Side-chain changes in a minibinder against a UPF0225 protein

The starting design is a helical minibinder of 66 residues, and the prediction finds no definite place for it on its target, the UPF0225 protein SAMN05660662_3166 from Actinomycetes. Every structure and binding outcome described here is computed rather than measured.

Target sequence: MAPRRCPCGTGLPYDGCCGPLHAGDAPAATAEQLMRSRYSAFVVGDPGYLLATWHPTTRPPDLELDPDVRWLGLDVLRTEGGGLLAAEGTVEFTAHRIAGGQRGEQHEVSRFVREDGAWRYLDAG

Starting binder sequence: RKFKLTKQEIYTKYTKLRRLLREEGIDKPSKDDMRRVFKKTFSHDFEYEEDLEEVLEKVVKYYLKQ

Co-folded model of the target and the binder:
């Protein structure tokens, strides 16, 4: 069942935030939008979207999501580049989760590149 | 003590390792190539060597699937 609020933390409904990107209705316009949409894809369980937005040079051969992880929220802390006219950018974030019954977080500065009009996740910088 | 990375966190290390190996010009890395670059890149992320080796083994499995 799709969430009512977007998991990415914009405060918008899912159908008005990451949902259209997951549905293929629109590409991400910025690196931040892509990053938020990828977080939401982990939450809703969409490995196809994650692989499709992963840069082919760094993409894993397959992707299995953690069924035991409960995502608690996302804090986007900073971006550099990644705007509407940019070809590269970074997004710094903290993703909060419960895994194996323990609270934890992932802090990452993720790199993104735009090629042929599409933003893709490159790696953690 | 308890140490656990999510699959997302392990995939992140895999993607970085894959890029770094390609930047060194290594097309078919051996396990030793992967261990060397992994340790050089990520040793500061691990307090204990055994945790590093556990994650490295999972990353190596992703390479073997390619």
């Amino acid at each position: 069942m799709a969430p009512r609020r977007c998991p990415c933390g914009t405060g918008l409904p899912y159908d008005g935030c990451c949902g259209p990107l997951h549905a293929g209705d629109a590409p991400a316009a910025t690196a931040e939008q892509l990053m938020r949409s990828r977080y939401s894809a982990f939450v809703v369980g969409d490995p196809g979207y994650l692989l499709a937005t992963w840069h082919p040079t760094t993409r894993p051969p397959d992707l299995e999501l953690d069924p035991d992880v409960r995502w608690l929220g996302l804090d986007v802390l900073r971006t550099e580049g990644g705007g509407l006219l940019a070809a590269e950018g970074t997004v710094e974030f903290t993703a909060h989760r419960i895994a194996g019954g323990q609270r934890g977080e992932q802090h990452e500065v993720s790199r993104f590149v735009r090629e042929d009009g599409a933003w893709r996740y490159l790696d953690a910088g | 003590r308890k140490f656990k990375l999510t699959k997302q966190e392990i995939y992140t290390k895999y993607t970085k390792l894959r890029r770094l190996l390609r930047e060194e010009g290594i097309d078919k890395p051996s396990k030793d190539d992967m261990r060397r670059v992994f340790k050089k890149t990520f040793s500061h992320d691990f307090e204990y060597e055994e945790d590093l080796e556990e994650v490295l083994e999972k990353v190596v499995k992703y390479y073997l699937k390619q």

Each round makes one change to the binder and compares the variant with the reference, the best design so far.

Round 1 applies p.Arg18Met to the first helix of the starting design, where the arginine has no reliable contacts to describe. Computed binding stays about the same. The variant is also placed uncertainly, so the structure offers no explanation, and the change is not kept.

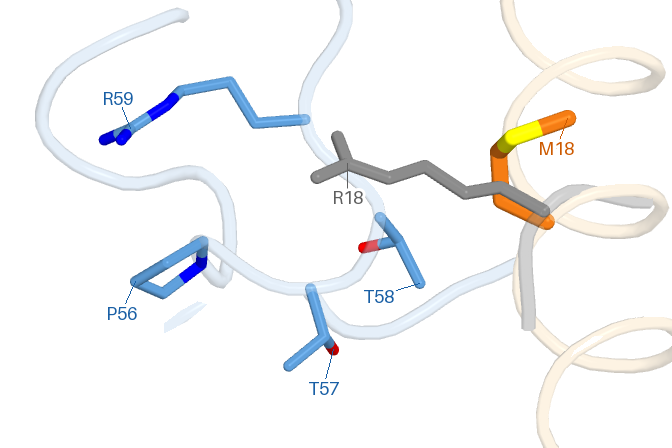
The site of p.Arg18Met, with the old side chain in gray, the new one in orange and target residues Pro56 to Arg59 in blue. Here and below, any dashes link polar atoms that lie close in one sampled model; some don't hold up in repeat predictions, and the text doesn't count them.

Round 2 makes p.Lys16Arg in the same helix, at a lysine whose partners are likewise unknown. Computed binding hardly moves. The arginine lies against target Gly125 and hydrogen bonds to its backbone, but this is apparently too little to matter, and the reference stands.

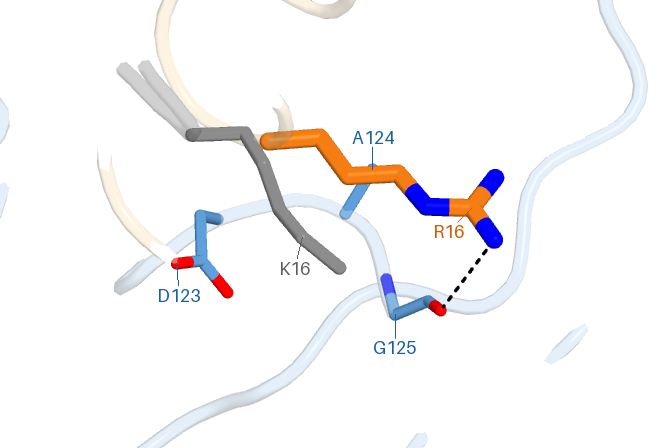
The change p.Lys16Arg beside target Asp123, Ala124 and Gly125.

In round 3, p.Tyr14Ser replaces a large aromatic residue, still without assignable contacts, with a small polar one. Computed binding goes down, and the tyrosine stays. Serine offers less packing surface and is a poor helix former, although neither explanation can be checked without a dependable model of the complex.

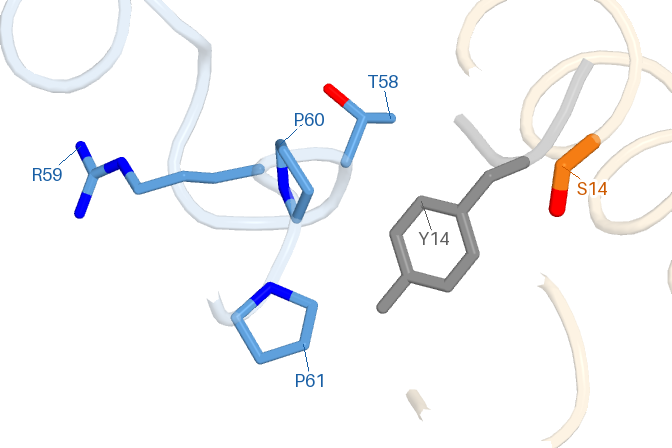
The change p.Tyr14Ser with target residues Thr58 to Pro61.

Round 4 tests p.Thr15Ala, again at a first-helix residue with no established partners. Computed binding goes up sharply, and the variant becomes the reference. The binder now has a well-defined position, with its Ala15 nestled against target Trp54, Thr58 and Asp123. A methyl group probably lets the helix approach more closely than branched threonine does, and alanine also favors helix formation.

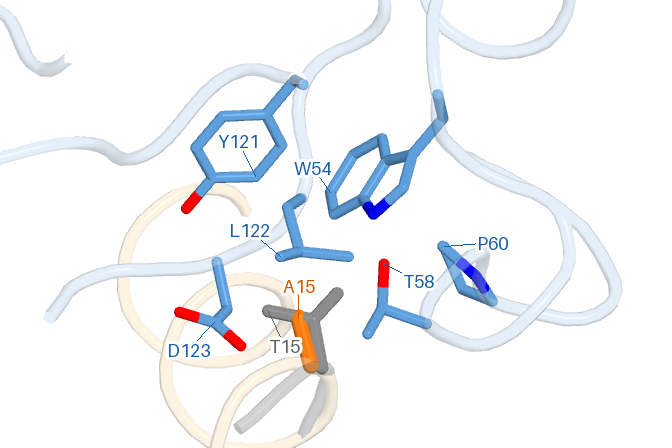
The change p.Thr15Ala among target residues including Trp54, Thr58 and Asp123.

Round 5 moves to the third helix with p.Tyr62Gln, where the tyrosine rests against target Pro61. Computed binding is essentially unchanged, and the reference stands. The glutamine only grazes target Pro60, Pro61 and Asp62, which suggests that the ring's contact contributes little.

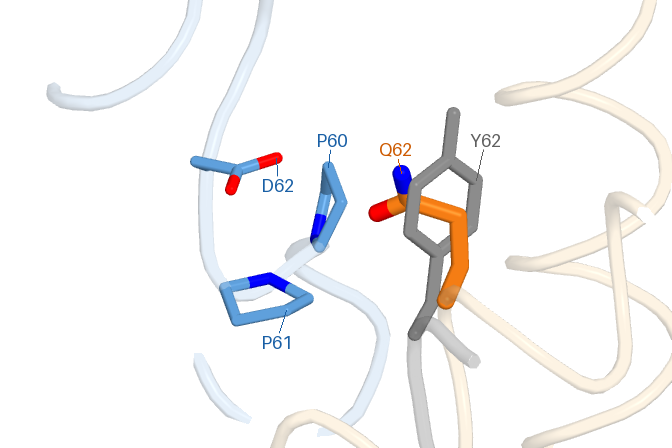
The change p.Tyr62Gln near target Pro60, Pro61 and Asp62.

Round 6 introduces p.Tyr11Glu. This first-helix tyrosine lies against target Trp54, Pro60 and Leu63 and hydrogen bonds to the backbone of Glu64. Computed binding goes down steeply, and the change is dropped. The binder can no longer be placed reliably, probably because a carboxylate is costly to bury on a nonpolar patch and cannot cover it as a ring does.

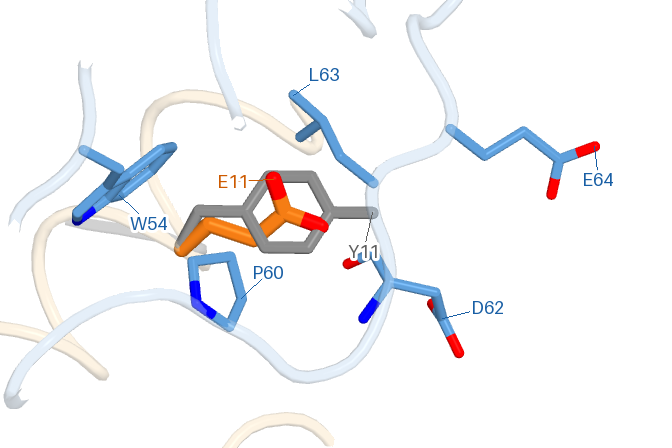
The change p.Tyr11Glu with target Trp54, Pro60, Leu63 and Glu64.

Round 7 makes p.Tyr11Phe, removing only the hydroxyl from the tyrosine that reaches the backbone of target Glu64. Computed binding goes down, though less than with glutamate. The ring still meets target Trp54, Pro60 and Leu63, but the hydrogen bond is gone. Elsewhere, binder Gln8 gains contact with target Trp71, and binder Lys7 loses its packing against Glu64. Both the ring and the hydroxyl appear to count, and tyrosine is retained.

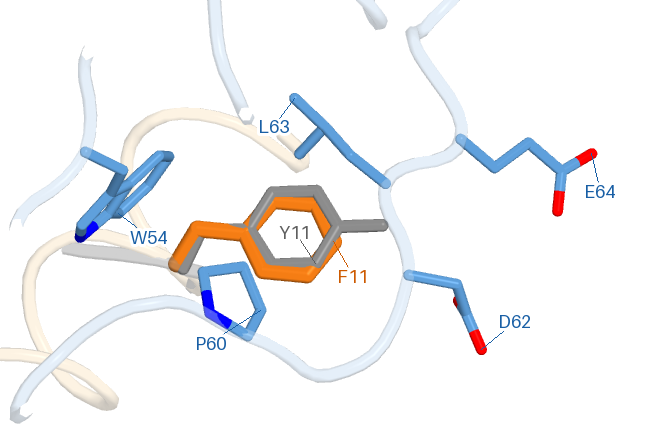
The change p.Tyr11Phe with target Trp54, Pro60, Leu63 and Glu64.

In round 8, p.Gln8Tyr replaces a first-helix glutamine that touches target Phe42 and hydrogen bonds to Gln106. Computed binding holds level, and the reference stands. The tyrosine contacts both residues without the hydrogen bond, while binder Thr6 loses contact with target Arg97. The ring's packing may roughly repay these losses.

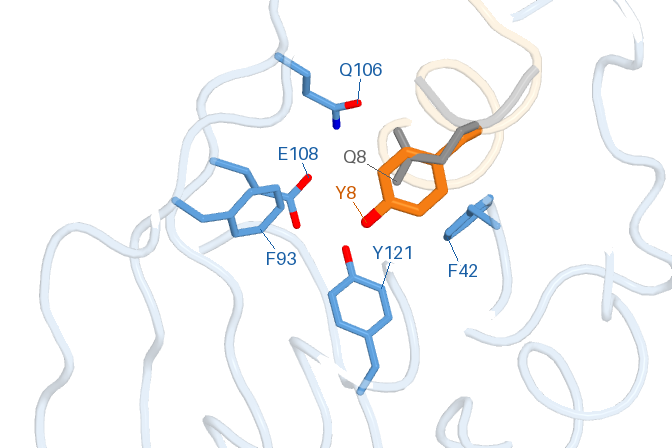
The change p.Gln8Tyr among target residues including Phe42, Gln106 and Glu108.

Round 9 reverses a charge in the first helix with p.Arg19Glu. The arginine forms a salt bridge with target Asp123 and also lies against the positively charged target Arg111. Computed binding goes down by a wide margin, so the arginine stays. The variant has no dependable placement. Facing Asp123 with another acid probably costs more than any attraction to Arg111 returns.

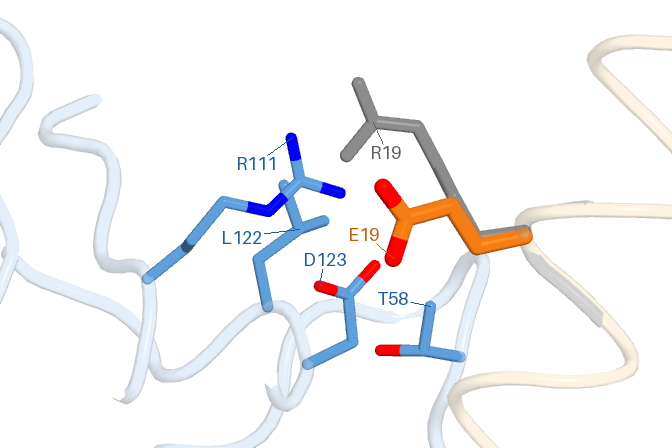
The change p.Arg19Glu, overlaid on the reference pose, with target Thr58, Arg111, Leu122 and Asp123.

Round 10 repeats p.Lys16Arg, now in the binder carrying Ala15, where the lysine only brushes target Asp123, Ala124 and Gly125. Computed binding goes up, and this variant becomes the reference. The arginine forms a salt bridge with Asp123 and rests against Gly125, despite the nearby positive charge of target Arg111. Binder Arg19 gains contact with target Leu122, while binder Arg18 loses a hydrogen bond to the backbone of target Pro56. The contrast with round 2 suggests that arginine's longer reach helps only once the helix is well seated.

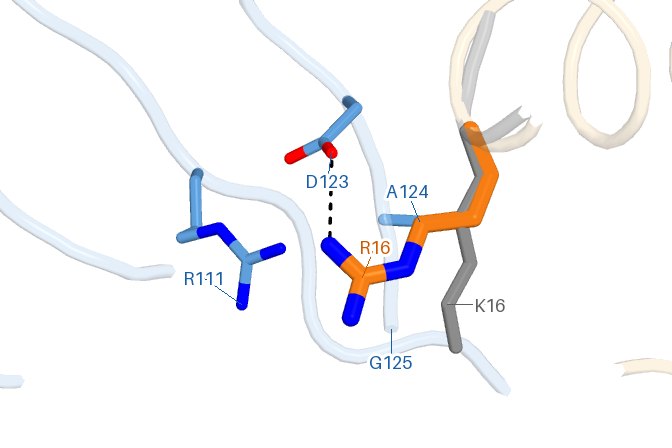
The change p.Lys16Arg with target Arg111, Asp123, Ala124 and Gly125.

Round 11 tests p.Arg19Lys, preserving the charge of a residue that now touches target Leu122 and pairs with Asp123. Computed binding goes down sharply, and the change is discarded. As with glutamate here, the binder's position becomes uncertain. Positive charge alone is evidently insufficient, and the site probably needs the length and the multiple hydrogen bond donors of arginine.

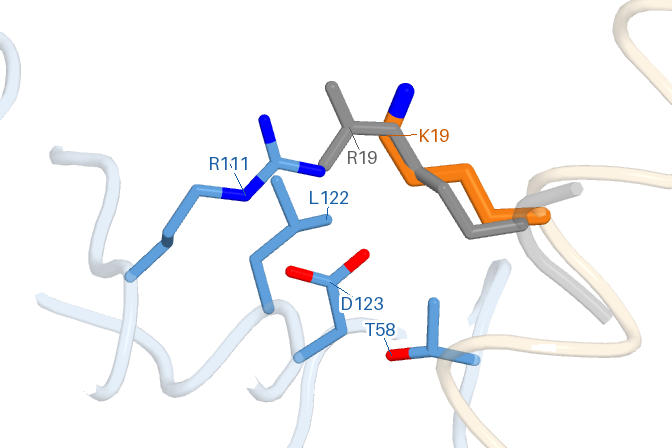
The change p.Arg19Lys with target Thr58, Arg111, Leu122 and Asp123.

In round 12, p.Glu9Arg replaces a glutamate early in the first helix that forms a salt bridge with target Arg97 and touches Gln106. Computed binding goes down a long way, and the glutamate stays. No reliable arrangement of the complex remains, plausibly because an attraction to Arg97 has become a repulsion.

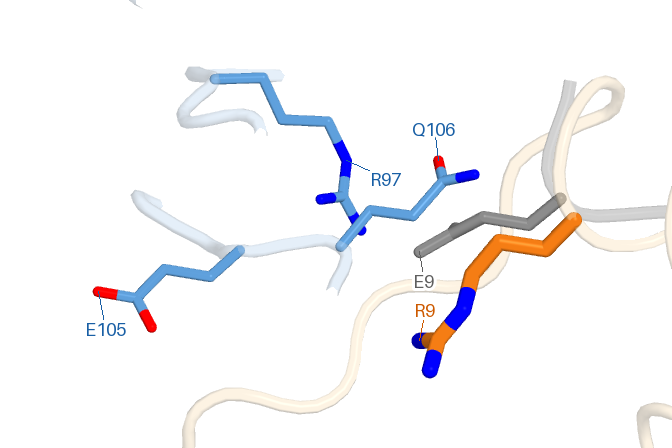
The change p.Glu9Arg near target Arg97, Glu105 and Gln106.

Round 13 makes p.Lys65Ile in the third helix, where the lysine lies against target Pro61 and forms a salt bridge with Asp62. Computed binding goes down, leaving the reference as it is. Isoleucine preserves the proline contact but cannot pair with the aspartate, so the missing charge is the likely cause.

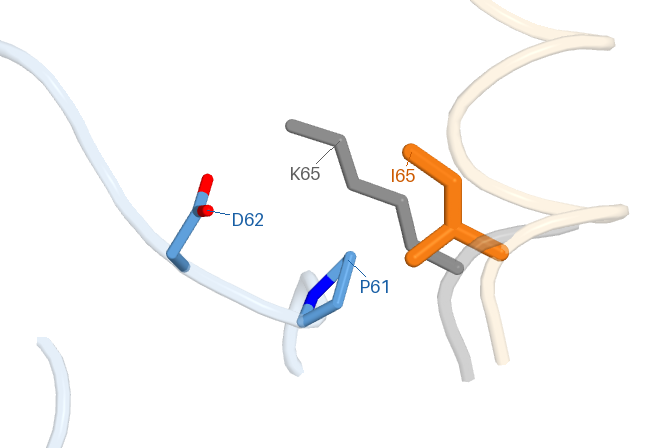
The change p.Lys65Ile beside target Pro61 and Asp62.

Round 14 returns to p.Arg18Met. In the current reference, the arginine touches target Thr57 and Thr58 and hydrogen bonds to the backbones of Thr57 and Arg59. Computed binding goes up, and the methionine is carried forward. It retains only the contact with Thr58. Binder Gln8 gains a hydrogen bond to target Glu108, while binder Tyr14 and Tyr62 part from target Pro61 and binder Ala15 from target Thr58. These contacts do not readily explain the gain, although a small shift of the helix may contribute. The same change is neutral in round 1, so its value depends on the surrounding sequence.

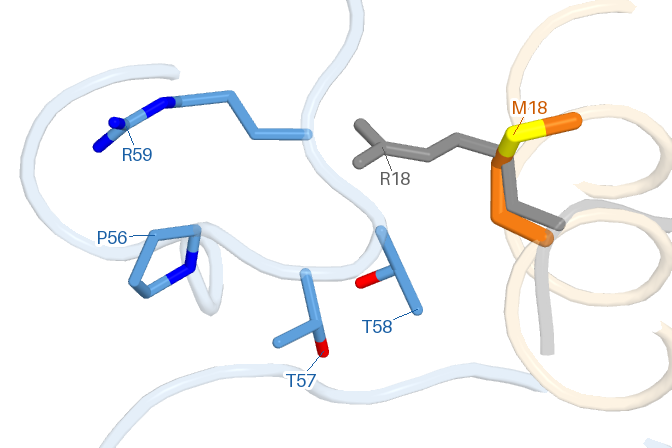
The change p.Arg18Met along target residues Pro56 to Arg59.

Round 15 tests p.Glu9Asn, putting a shorter, neutral residue in place of the glutamate that pairs with target Arg97 and touches Gln106. Computed binding goes down steeply, and the change is dropped. The binder again lacks a settled position. Since asparagine brings no repelling charge, loss of the salt bridge is the simplest explanation for both results at this site.

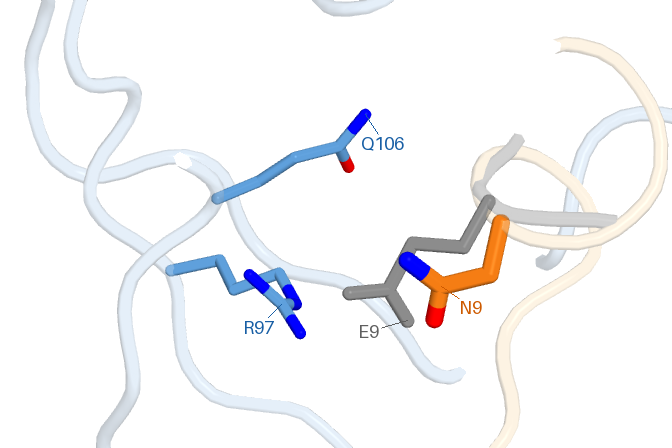
The change p.Glu9Asn beside target Arg97 and Gln106.

In round 16, p.Gln8Met replaces the glutamine that touches target Phe42 and now hydrogen bonds to both Gln106 and Glu108. Computed binding is much as before, and the reference stands. Methionine lies against target Phe42, Trp71 and Gln106, and binder Thr12 gains packing against Glu108. As with tyrosine, nonpolar contact seems to compensate for lost hydrogen bonding on this partly aromatic, partly polar surface.

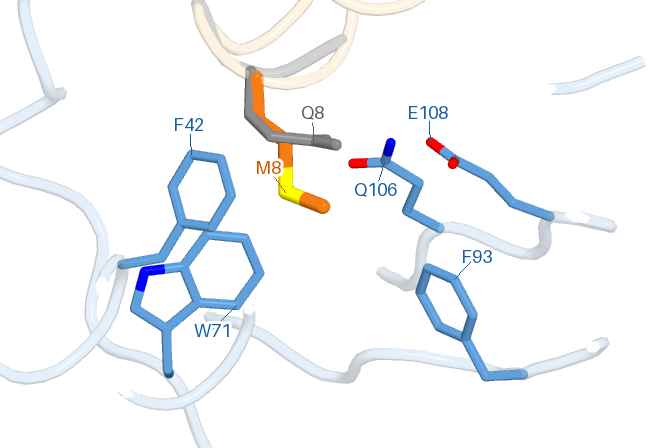
The change p.Gln8Met among target Phe42, Trp71, Phe93, Gln106 and Glu108.

Round 17 introduces p.Lys7Asn at the start of the first helix. The lysine touches target Glu64 and Asp66, forming a salt bridge with the former and a hydrogen bond from its own backbone to the latter. Computed binding shows no clear change, and the lysine stays. Asparagine preserves that backbone bond and adds hydrogen bonds to Asp66 and the backbone of Glu64, while binder Glu23 pairs with target Arg111. These contacts may offset the lost salt bridge.

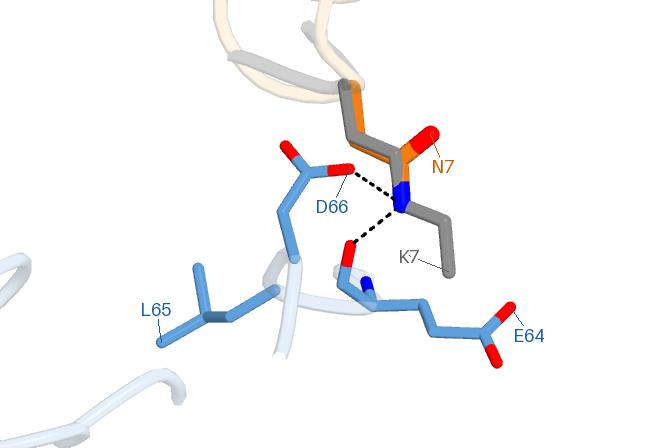
The change p.Lys7Asn with target Glu64, Leu65 and Asp66.

Round 18 makes p.Arg16Lys, restoring the original residue where arginine pairs with target Asp123 and touches Gly125, close to Arg111. Computed binding goes down, and the arginine is retained. Lysine makes only glancing contact with target Asp123, Ala124 and Gly125. Binder Ala15 and Arg19 gain contacts with target Thr58 and Arg111, respectively, and binder Gln8 loses its hydrogen bond to target Glu108. Together with round 10, this points to the salt bridge as arginine's likely advantage.

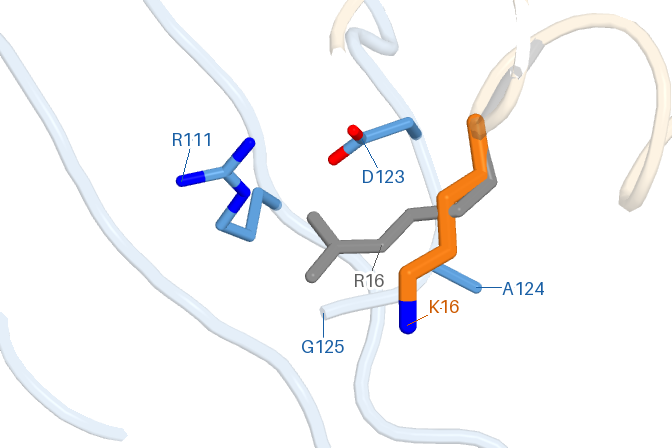
The change p.Arg16Lys with target Arg111, Asp123, Ala124 and Gly125.

The best design of the series is the reference from round 14, p.Thr15Ala/p.Lys16Arg/p.Arg18Met. Its computed binding is far above that of the starting design, and its interface is predicted with confidence.

Final binder sequence: RKFKLTKQEIYTKYARLMRLLREEGIDKPSKDDMRRVFKKTFSHDFEYEEDLEEVLEKVVKYYLKQ

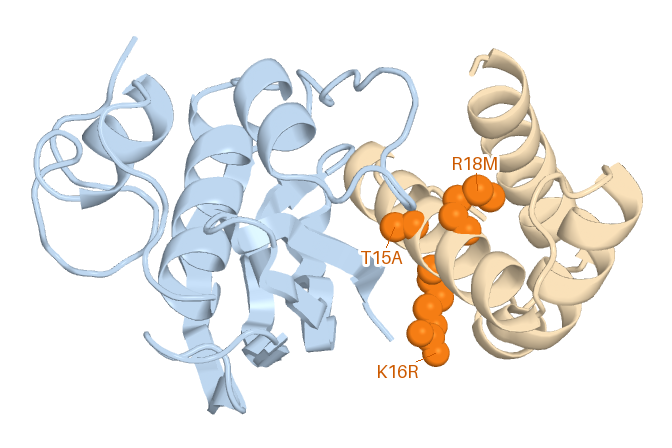
The whole final complex, with the target in pale blue, the binder in pale orange and the side chains that differ from the start as orange spheres.

Against this target, the predictions favor an interface carried by the binder's first helix, with a nonpolar center between two charged anchors. The center calls for tyrosine at position 11, covering target Trp54, Pro60 and Leu63 while bonding to the backbone of Glu64, and for small alanine at position 15. On one side, binder Glu9 pairs with target Arg97. On the other, binder Arg16 and Arg19 converge on target Asp123. With these in place, methionine is preferred to arginine at position 18, against target Thr58. From the third helix, binder Lys65 adds a useful salt bridge to target Asp62.

Binder positions 7, 8 and 62 tolerate the alternatives tested. The predictions disfavor serine at 14, where tyrosine lies against target Arg59 and Pro60 in the final design, as well as threonine at 15 and removal of the hydroxyl at 11. They also argue against lysine in place of arginine at 16 and, most strongly, against an acid at 11, loss of the acid at 9, or replacement of the arginine at 19, even by a residue of the same charge.